Side-chain replacements in an antibody Fv modelled against a PASTA domain

A surface of small aliphatic side chains and exposed backbone, with a few charged groups among them, poses a problem of fit: a binder must cover the nonpolar parts without stranding polar groups away from water. The site considered here lies on a PASTA domain-containing protein from Micromonosporaceae. All structures and effects come from structure prediction, and no binding has been measured.

Target sequence: MTTTKAAAAPAKVVVPNGVGLDYQSAQDLWRAAGLHVAPATDATGAHRLPLVDANWVVVSQDLKAGTKVAADSFITATVKKYSDS

Starting Fv: VH: DVQLQESGPSLVKPSQTLSLTCSVTGDSVKRRYFSWIRKFPGNRLEYMGYVSYDGDTYYNPSLKSRISITRDTSKNQYYLDLNSVTTEDTATYYCANRRLDYWGQGTLVTVSA VL: DIVLTQSPATLSVTPGNSVSLSCRASQSITKALHWYQQKSHESPRLLIKFASKLESGIPSRFSGSGSGTDFTLSINSVETEDFGMYFCQQPLLMPYTFGGGTKLEIK

In silico complex, binder last:
Amino acid sequence: MTTTKAAAAPAKVVVPNGVGLDYQSAQDLWRAAGLHVAPATDATGAHRLPLVDANWVVVSQDLKAGTKVAADSFITATVKKYSDS
Amino acid sequence: DVQLQESGPSLVKPSQTLSLTCSVTGDSVKRRYFSWIRKFPGNRLEYMGYVSYDGDTYYNPSLKSRISITRDTSKNQYYLDLNSVTTEDTATYYCANRRLDYWGQGTLVTVSA
Amino acid sequence: DIVLTQSPATLSVTPGNSVSLSCRASQSITKALHWYQQKSHESPRLLIKFASKLESGIPSRFSGSGSGTDFTLSINSVETEDFGMYFCQQPLLMPYTFGGGTKLEIK
Repeated sequence: MTTTKAAAAPAKVVVPNGVGLDYQSAQDLWRAAGLHVAPATDATGAHRLPLVDANWVVVSQDLKAGTKVAADSFITATVKKYSDS
Repeated sequence: DVQLQESGPSLVKPSQTLSLTCSVTGDSVKRRYFSWIRKFPGNRLEYMGYVSYDGDTYYNPSLKSRISITRDTSKNQYYLDLNSVTTEDTATYYCANRRLDYWGQGTLVTVSA
Repeated sequence: DIVLTQSPATLSVTPGNSVSLSCRASQSITKALHWYQQKSHESPRLLIKFASKLESGIPSRFSGSGSGTDFTLSINSVETEDFGMYFCQQPLLMPYTFGGGTKLEIK
């Protein structure tokens, strides 16, 4: 007899604050909390791609830190290089 | 490389304000978050709070009415003020960055009559 | 606050043997758990991020595992330089909190 287990409601996860972290560390934190990371936005508008994520800093995130969201929600950072003004 | 250095008095009397300075090199106080942490006798660590690059702060609720964290971006320093201290505030005080992967050497502050 | 409970409080080991240190969280923190080492007269040193990610420059004999509420730091073939205090720390919610520590000492 095969019983179908009812799908559990999606678990909620707390959005960590990645602002001020290097982009690699921020991604690691968001993933550890149960989020997916969407491609970052370049804060300068130059559409550069982070090649070494540790050289970029998170200036904002599109999910508010401290809120609860469904597990596997996507978060998008806006990032700049530490050398940008 | 980021380096953090605590400075301030090693002895403070009860009811006074404990004031410490963290000097930062290799990074910028106006661009990053910086934290204070303390370690009590008996090895209990307590996160005290941070100051952001915008000057916004977070304080541990256990300390909220007594703690102030400020910064001076021209000196690349940030500061801890802890008011109305008691002997229970005796601890080694550390400054650290946002990720807590760079720590200062720590400074022991004894609160004693 | 998220409470982190470390056990044992003290762990005696002969160099060359392997050990495991436990950290239990009062609620699920997913994989948001870091491990620090602190030797006498030194500041804490980050060993492992996010339960299992070894920090650069840390010997491979250190490893971490766990998710949710139960986490383990393992040291394969303990060396004399490994003796000292070990703390777990959660970076998920403010205030950040630390475990009470495990002292690793020579048997």

Numbering runs sequentially along each chain, and binder residues are marked VH or VL. Each variant is made from, and compared with, the best design so far.

The first variant is VH R32V in CDR-H1, where the arginine lies against target Y82 and hydrogen-bonds to it. The replacement is predicted to weaken binding and is dropped. No reliable pose emerges, but valine plausibly lacks both the reach and the polar group to engage Y82.

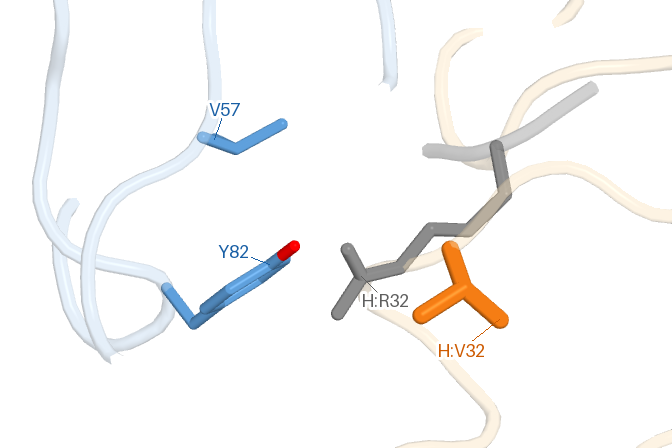
VH R32V with target V57 and Y82, showing the old side chain in gray, the new one in orange and target residues in blue. Only one of the repeated predictions is pictured each time, with dashes for its possible hydrogen bonds; the description keeps to bonds found in a majority of the models.

VL A32Q enlarges a CDR-L1 alanine that only grazes target A32, a helix residue. Predicted binding weakens, so the alanine stays. The variant cannot be placed with confidence; there may be too little room beside the helix for glutamine.

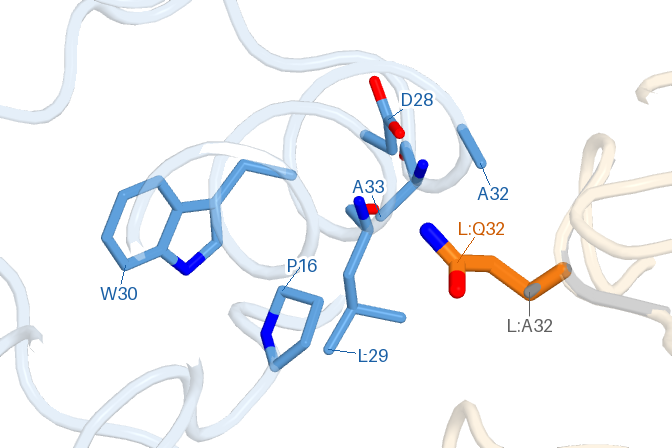
VL A32Q laid onto the earlier pose, with target P16, D28, L29, W30, A32 and A33.

VL L93P replaces a CDR-L3 leucine that rests on target V14. This is also predicted to weaken binding and is set aside. The resulting pose is uncertain, though proline could both give up nonpolar contact and distort the loop.

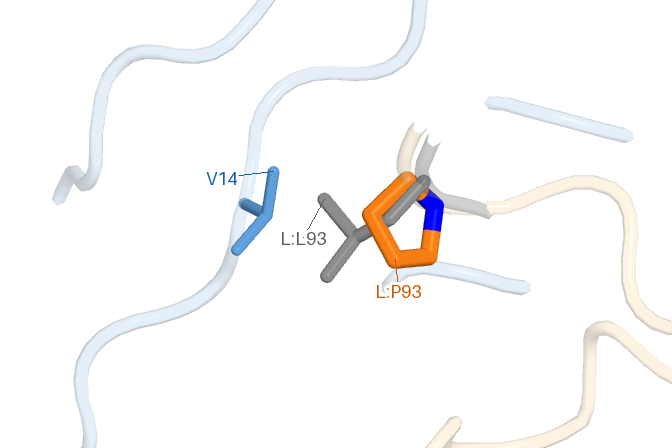
VL L93P laid onto the earlier pose, with target V14.

VH R98F changes a CDR-H3 arginine that hydrogen-bonds to the backbone of target N17 and touches target L21. It is predicted to strengthen binding greatly and becomes the best design so far. The phenylalanine covers target G20 and L21, and glycine, having no side chain, probably lets the flat ring approach closely. Elsewhere, VL L92 gains a backbone-to-backbone hydrogen bond with target N17, VL T30 reaches target V13, VL L93 moves from target V14 to A65, and VH Y33 loses target V19.

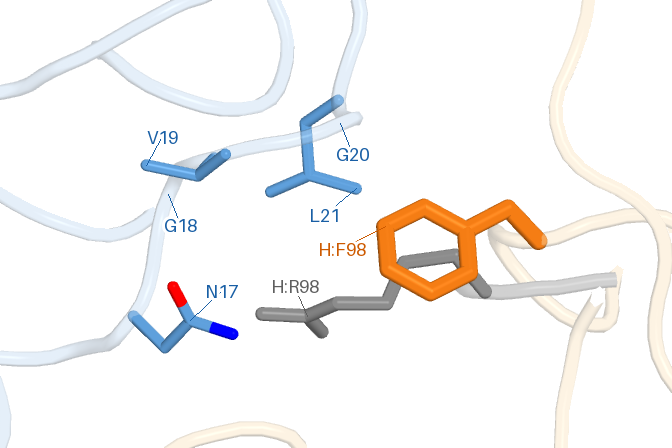
VH R98F with target N17, G18, V19, G20 and L21.

VL T30Y replaces a CDR-L1 threonine that contacts target V13 and A33 and hydrogen-bonds to the backbone of target A32. Predicted binding strengthens, and the tyrosine is carried forward. It keeps the V13 and A33 contacts and now lies against target V14, hydrogen-bonding to that backbone instead. The longer side chain appears to suit this mix of aliphatic surface and free backbone, outweighing the contacts lost between VL K31 and target A32 and between VL L92 and target V14.

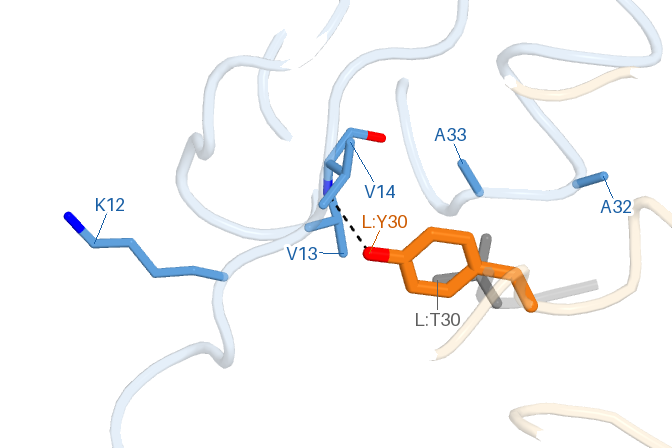
VL T30Y with target K12, V13, V14, A32 and A33.

VH Y33L exchanges the CDR-H1 tyrosine lying over target G20 for leucine. The prediction is much weaker binding, and the tyrosine is retained. No dependable pose is available, but a branched side chain may cover glycine less well than a ring does.

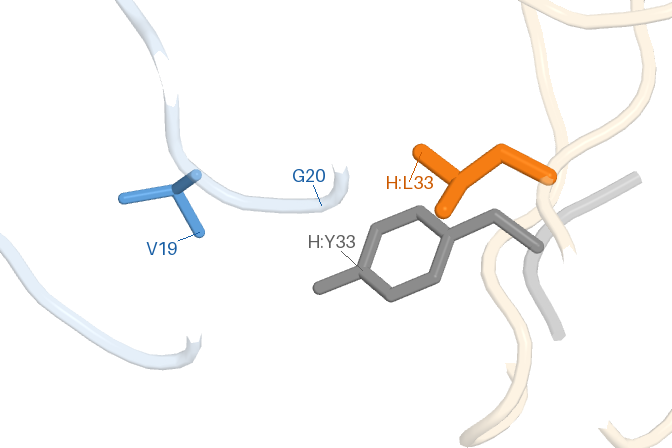
VH Y33L with target V19 and G20.

VL L92Q alters the CDR-L3 leucine that sits against target P16 and shares a backbone hydrogen bond with target N17. It is predicted to weaken binding sharply and is discarded. The geometry is unresolved. Since glutamine could make the same backbone bond, the likelier cause is a polar amide against the nonpolar proline ring.

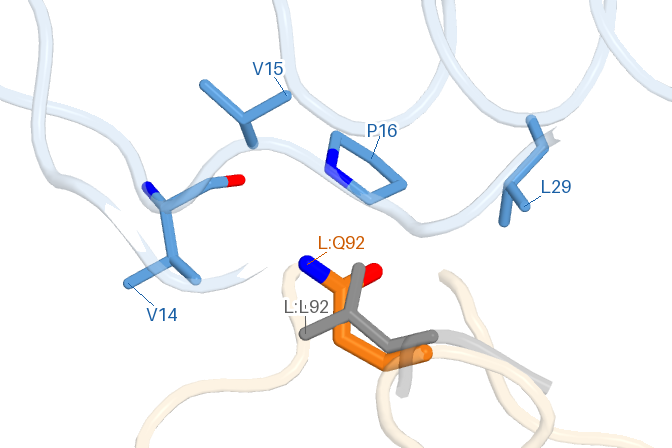
VL L92Q laid onto the earlier pose, with target V14, V15, P16 and L29.

VL Y96A truncates a CDR-L3 tyrosine in marginal contact with target L21. Binding is predicted to weaken, so the tyrosine remains. Alanine makes no lasting target contact, while VH Y53 shifts from target V57 to V59 and VL Y30 gains target A32. These contacts do not readily explain the result; the ring may support neighbouring loops.

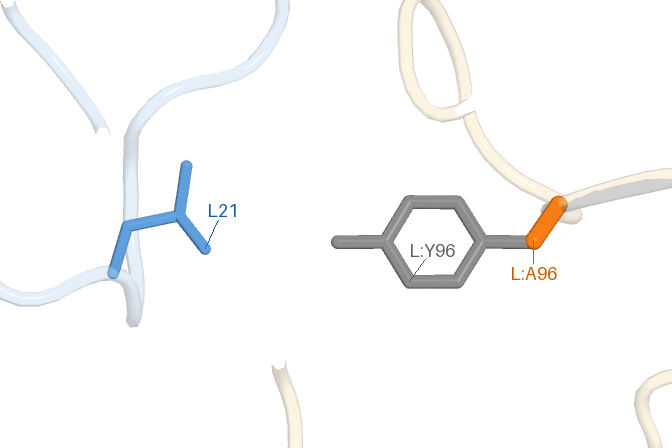
VL Y96A with target L21.

VH Y33E puts glutamate in place of the tyrosine on target G20. Predicted binding falls steeply, and the variant is dropped. The model settles on no clear pose, but burying a carboxylate against this uncharged loop would probably be costly, as would losing the ring.

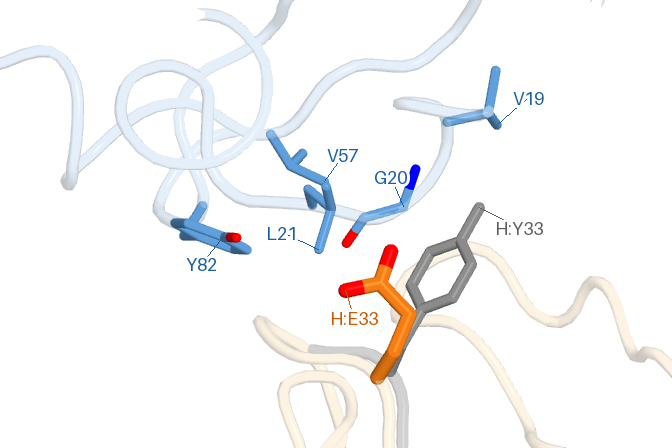
VH Y33E laid onto the earlier pose, with target V19, G20, L21, V57 and Y82.

One variant pairs VL Q27V, at a CDR-L1 position with no stable target contact, with VL Y96V, at the tyrosine that brushes target L21. The pair is predicted to weaken binding, and neither is kept. Neither valine engages the target steadily. VH R31 gains hydrogen bonds to the backbone of target Y82 and S83, VL Y30 gains target A32, and VH Y53 loses target V57. The replacements cannot be separated, although the result agrees with VL Y96A in suggesting a supporting role for that tyrosine.

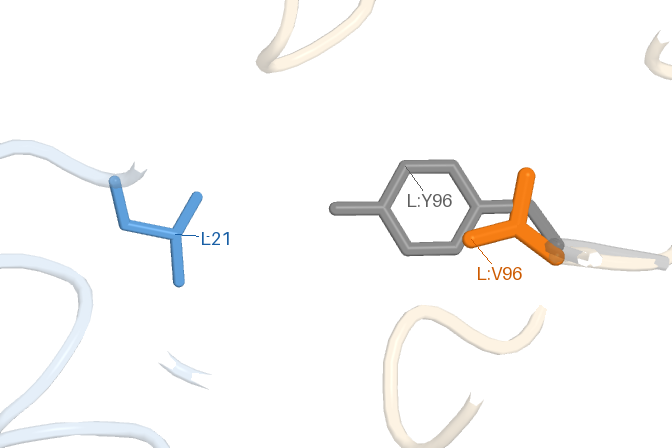
VL Y96V with target L21.

VH F98Y adds a hydroxyl to the ring covering target G20 and L21. Predicted binding is essentially unchanged, and phenylalanine stays. Tyrosine preserves those contacts and hydrogen-bonds to the backbone of target V19, a gain that may only repay the cost of removing water from the hydroxyl.

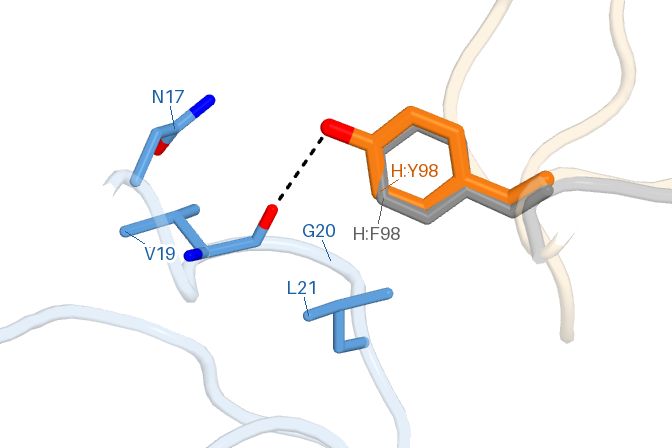
VH F98Y with target N17, V19, G20 and L21.

VH Y33F and VL P91A come together, changing the tyrosine on target G20 and a CDR-L3 proline that lightly touches target N17 and L29. The combination is predicted to strengthen binding, and both join the best design so far. VH F33 contacts target V57 as well as G20, while VL A91 stays as peripheral as the proline. VH Y53 moves from target V57 to V59, VL Y30 trades target V13 for A32, and target S25 gains contact with VL F50 while losing its hydrogen bond to VH R99. A fully nonpolar ring may suit target V57, or alanine may relax CDR-L3, but neither can be credited alone.

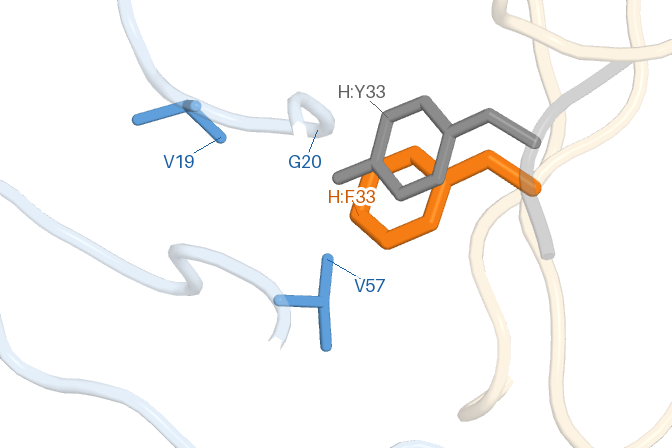
VH Y33F with target V19, G20 and V57.

VH F33M replaces the ring on target G20 and V57, and in the same variant VL K53H replaces a CDR-L2 lysine that forms a salt bridge with target D28. Much weaker binding is predicted, and both are rejected. The complex has no trustworthy pose. Flexible methionine lacks a flat face, and histidine is shorter than lysine and mostly neutral, so either or both could be responsible.

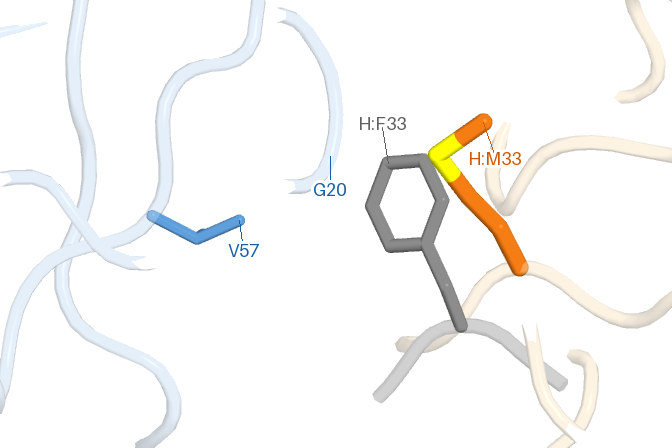
VH F33M with target G20 and V57.

VL K31I changes a CDR-L1 lysine that by now has no persistent target contact. The replacement is predicted to strengthen binding and is adopted. Isoleucine rests on target A32, and the adjacent VL A32 gains contact with target L29. A compact nonpolar group probably helps seat the loop against this aliphatic face of the helix.

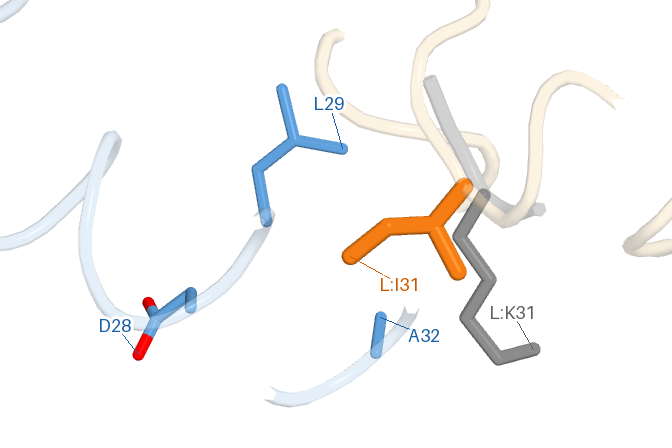
VL K31I with target D28, L29 and A32.

VL I31L swaps that isoleucine on target A32 for its isomer. Predicted binding weakens, and isoleucine is kept. Leucine touches the same residue, so the contacts do not account for the difference; branching nearer the backbone may give a closer fit.

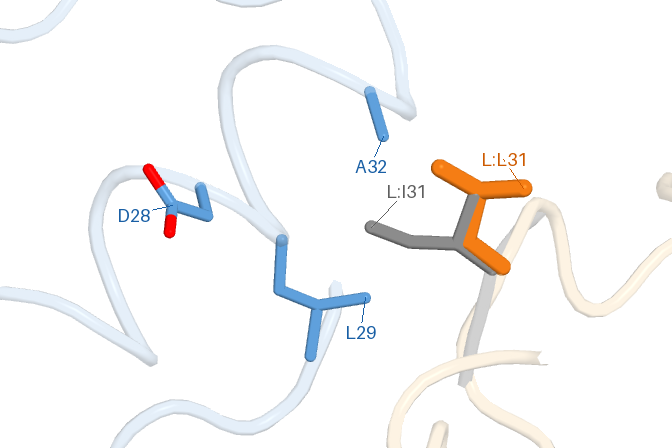
VL I31L with target D28, L29 and A32.

The best design overall carries VH Y33F and R98F with VL T30Y, K31I and P91A. Its interface is modelled with confidence, and it is predicted to bind far more strongly than the starting Fv.

Final sequence: VH: DVQLQESGPSLVKPSQTLSLTCSVTGDSVKRRFFSWIRKFPGNRLEYMGYVSYDGDTYYNPSLKSRISITRDTSKNQYYLDLNSVTTEDTATYYCANFRLDYWGQGTLVTVSA VL: DIVLTQSPATLSVTPGNSVSLSCRASQSIYIALHWYQQKSHESPRLLIKFASKLESGIPSRFSGSGSGTDFTLSINSVETEDFGMYFCQQALLMPYTFGGGTKLEIK

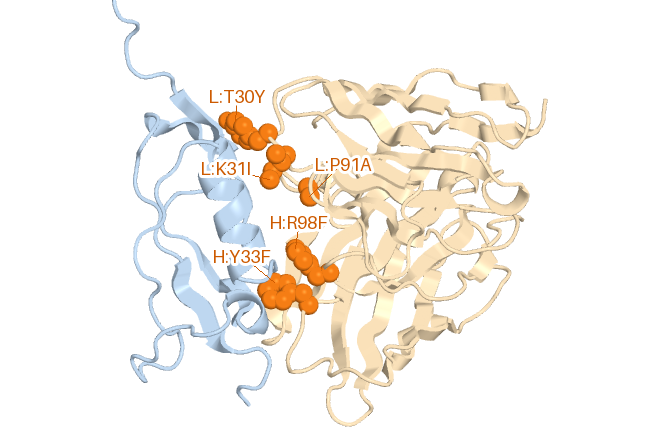
The final complex, with the target in pale blue, the binder in pale orange and side chains that differ from the start as orange spheres.

Against this target, the predictions favour aromatic rings at VH positions 33 and 98, covering the target loop from V19 to L21 and nearby V57. Along the target's V14 strand and its helix, they favour VL Y30, which combines packing with a hydrogen bond to the backbone, followed by the beta-branched VL I31 and the small VL A32. VL L92 supplies a nonpolar contact with target P16 and backbone pairing with target N17. Long basic side chains complete the interface, with VH R32 against target Y82 and VL K53 opposite target D28, although the lysine is never varied alone.

The predictions disfavour leucine or glutamate at VH 33, valine at VH 32, glutamine at VL 32 or 92, proline at VL 93, leucine in place of isoleucine at VL 31, and small residues at VL 96 despite that tyrosine's slight target contact. Overall they favour closely fitted nonpolar surface, and an added hydrogen bond is not in itself enough to strengthen predicted binding.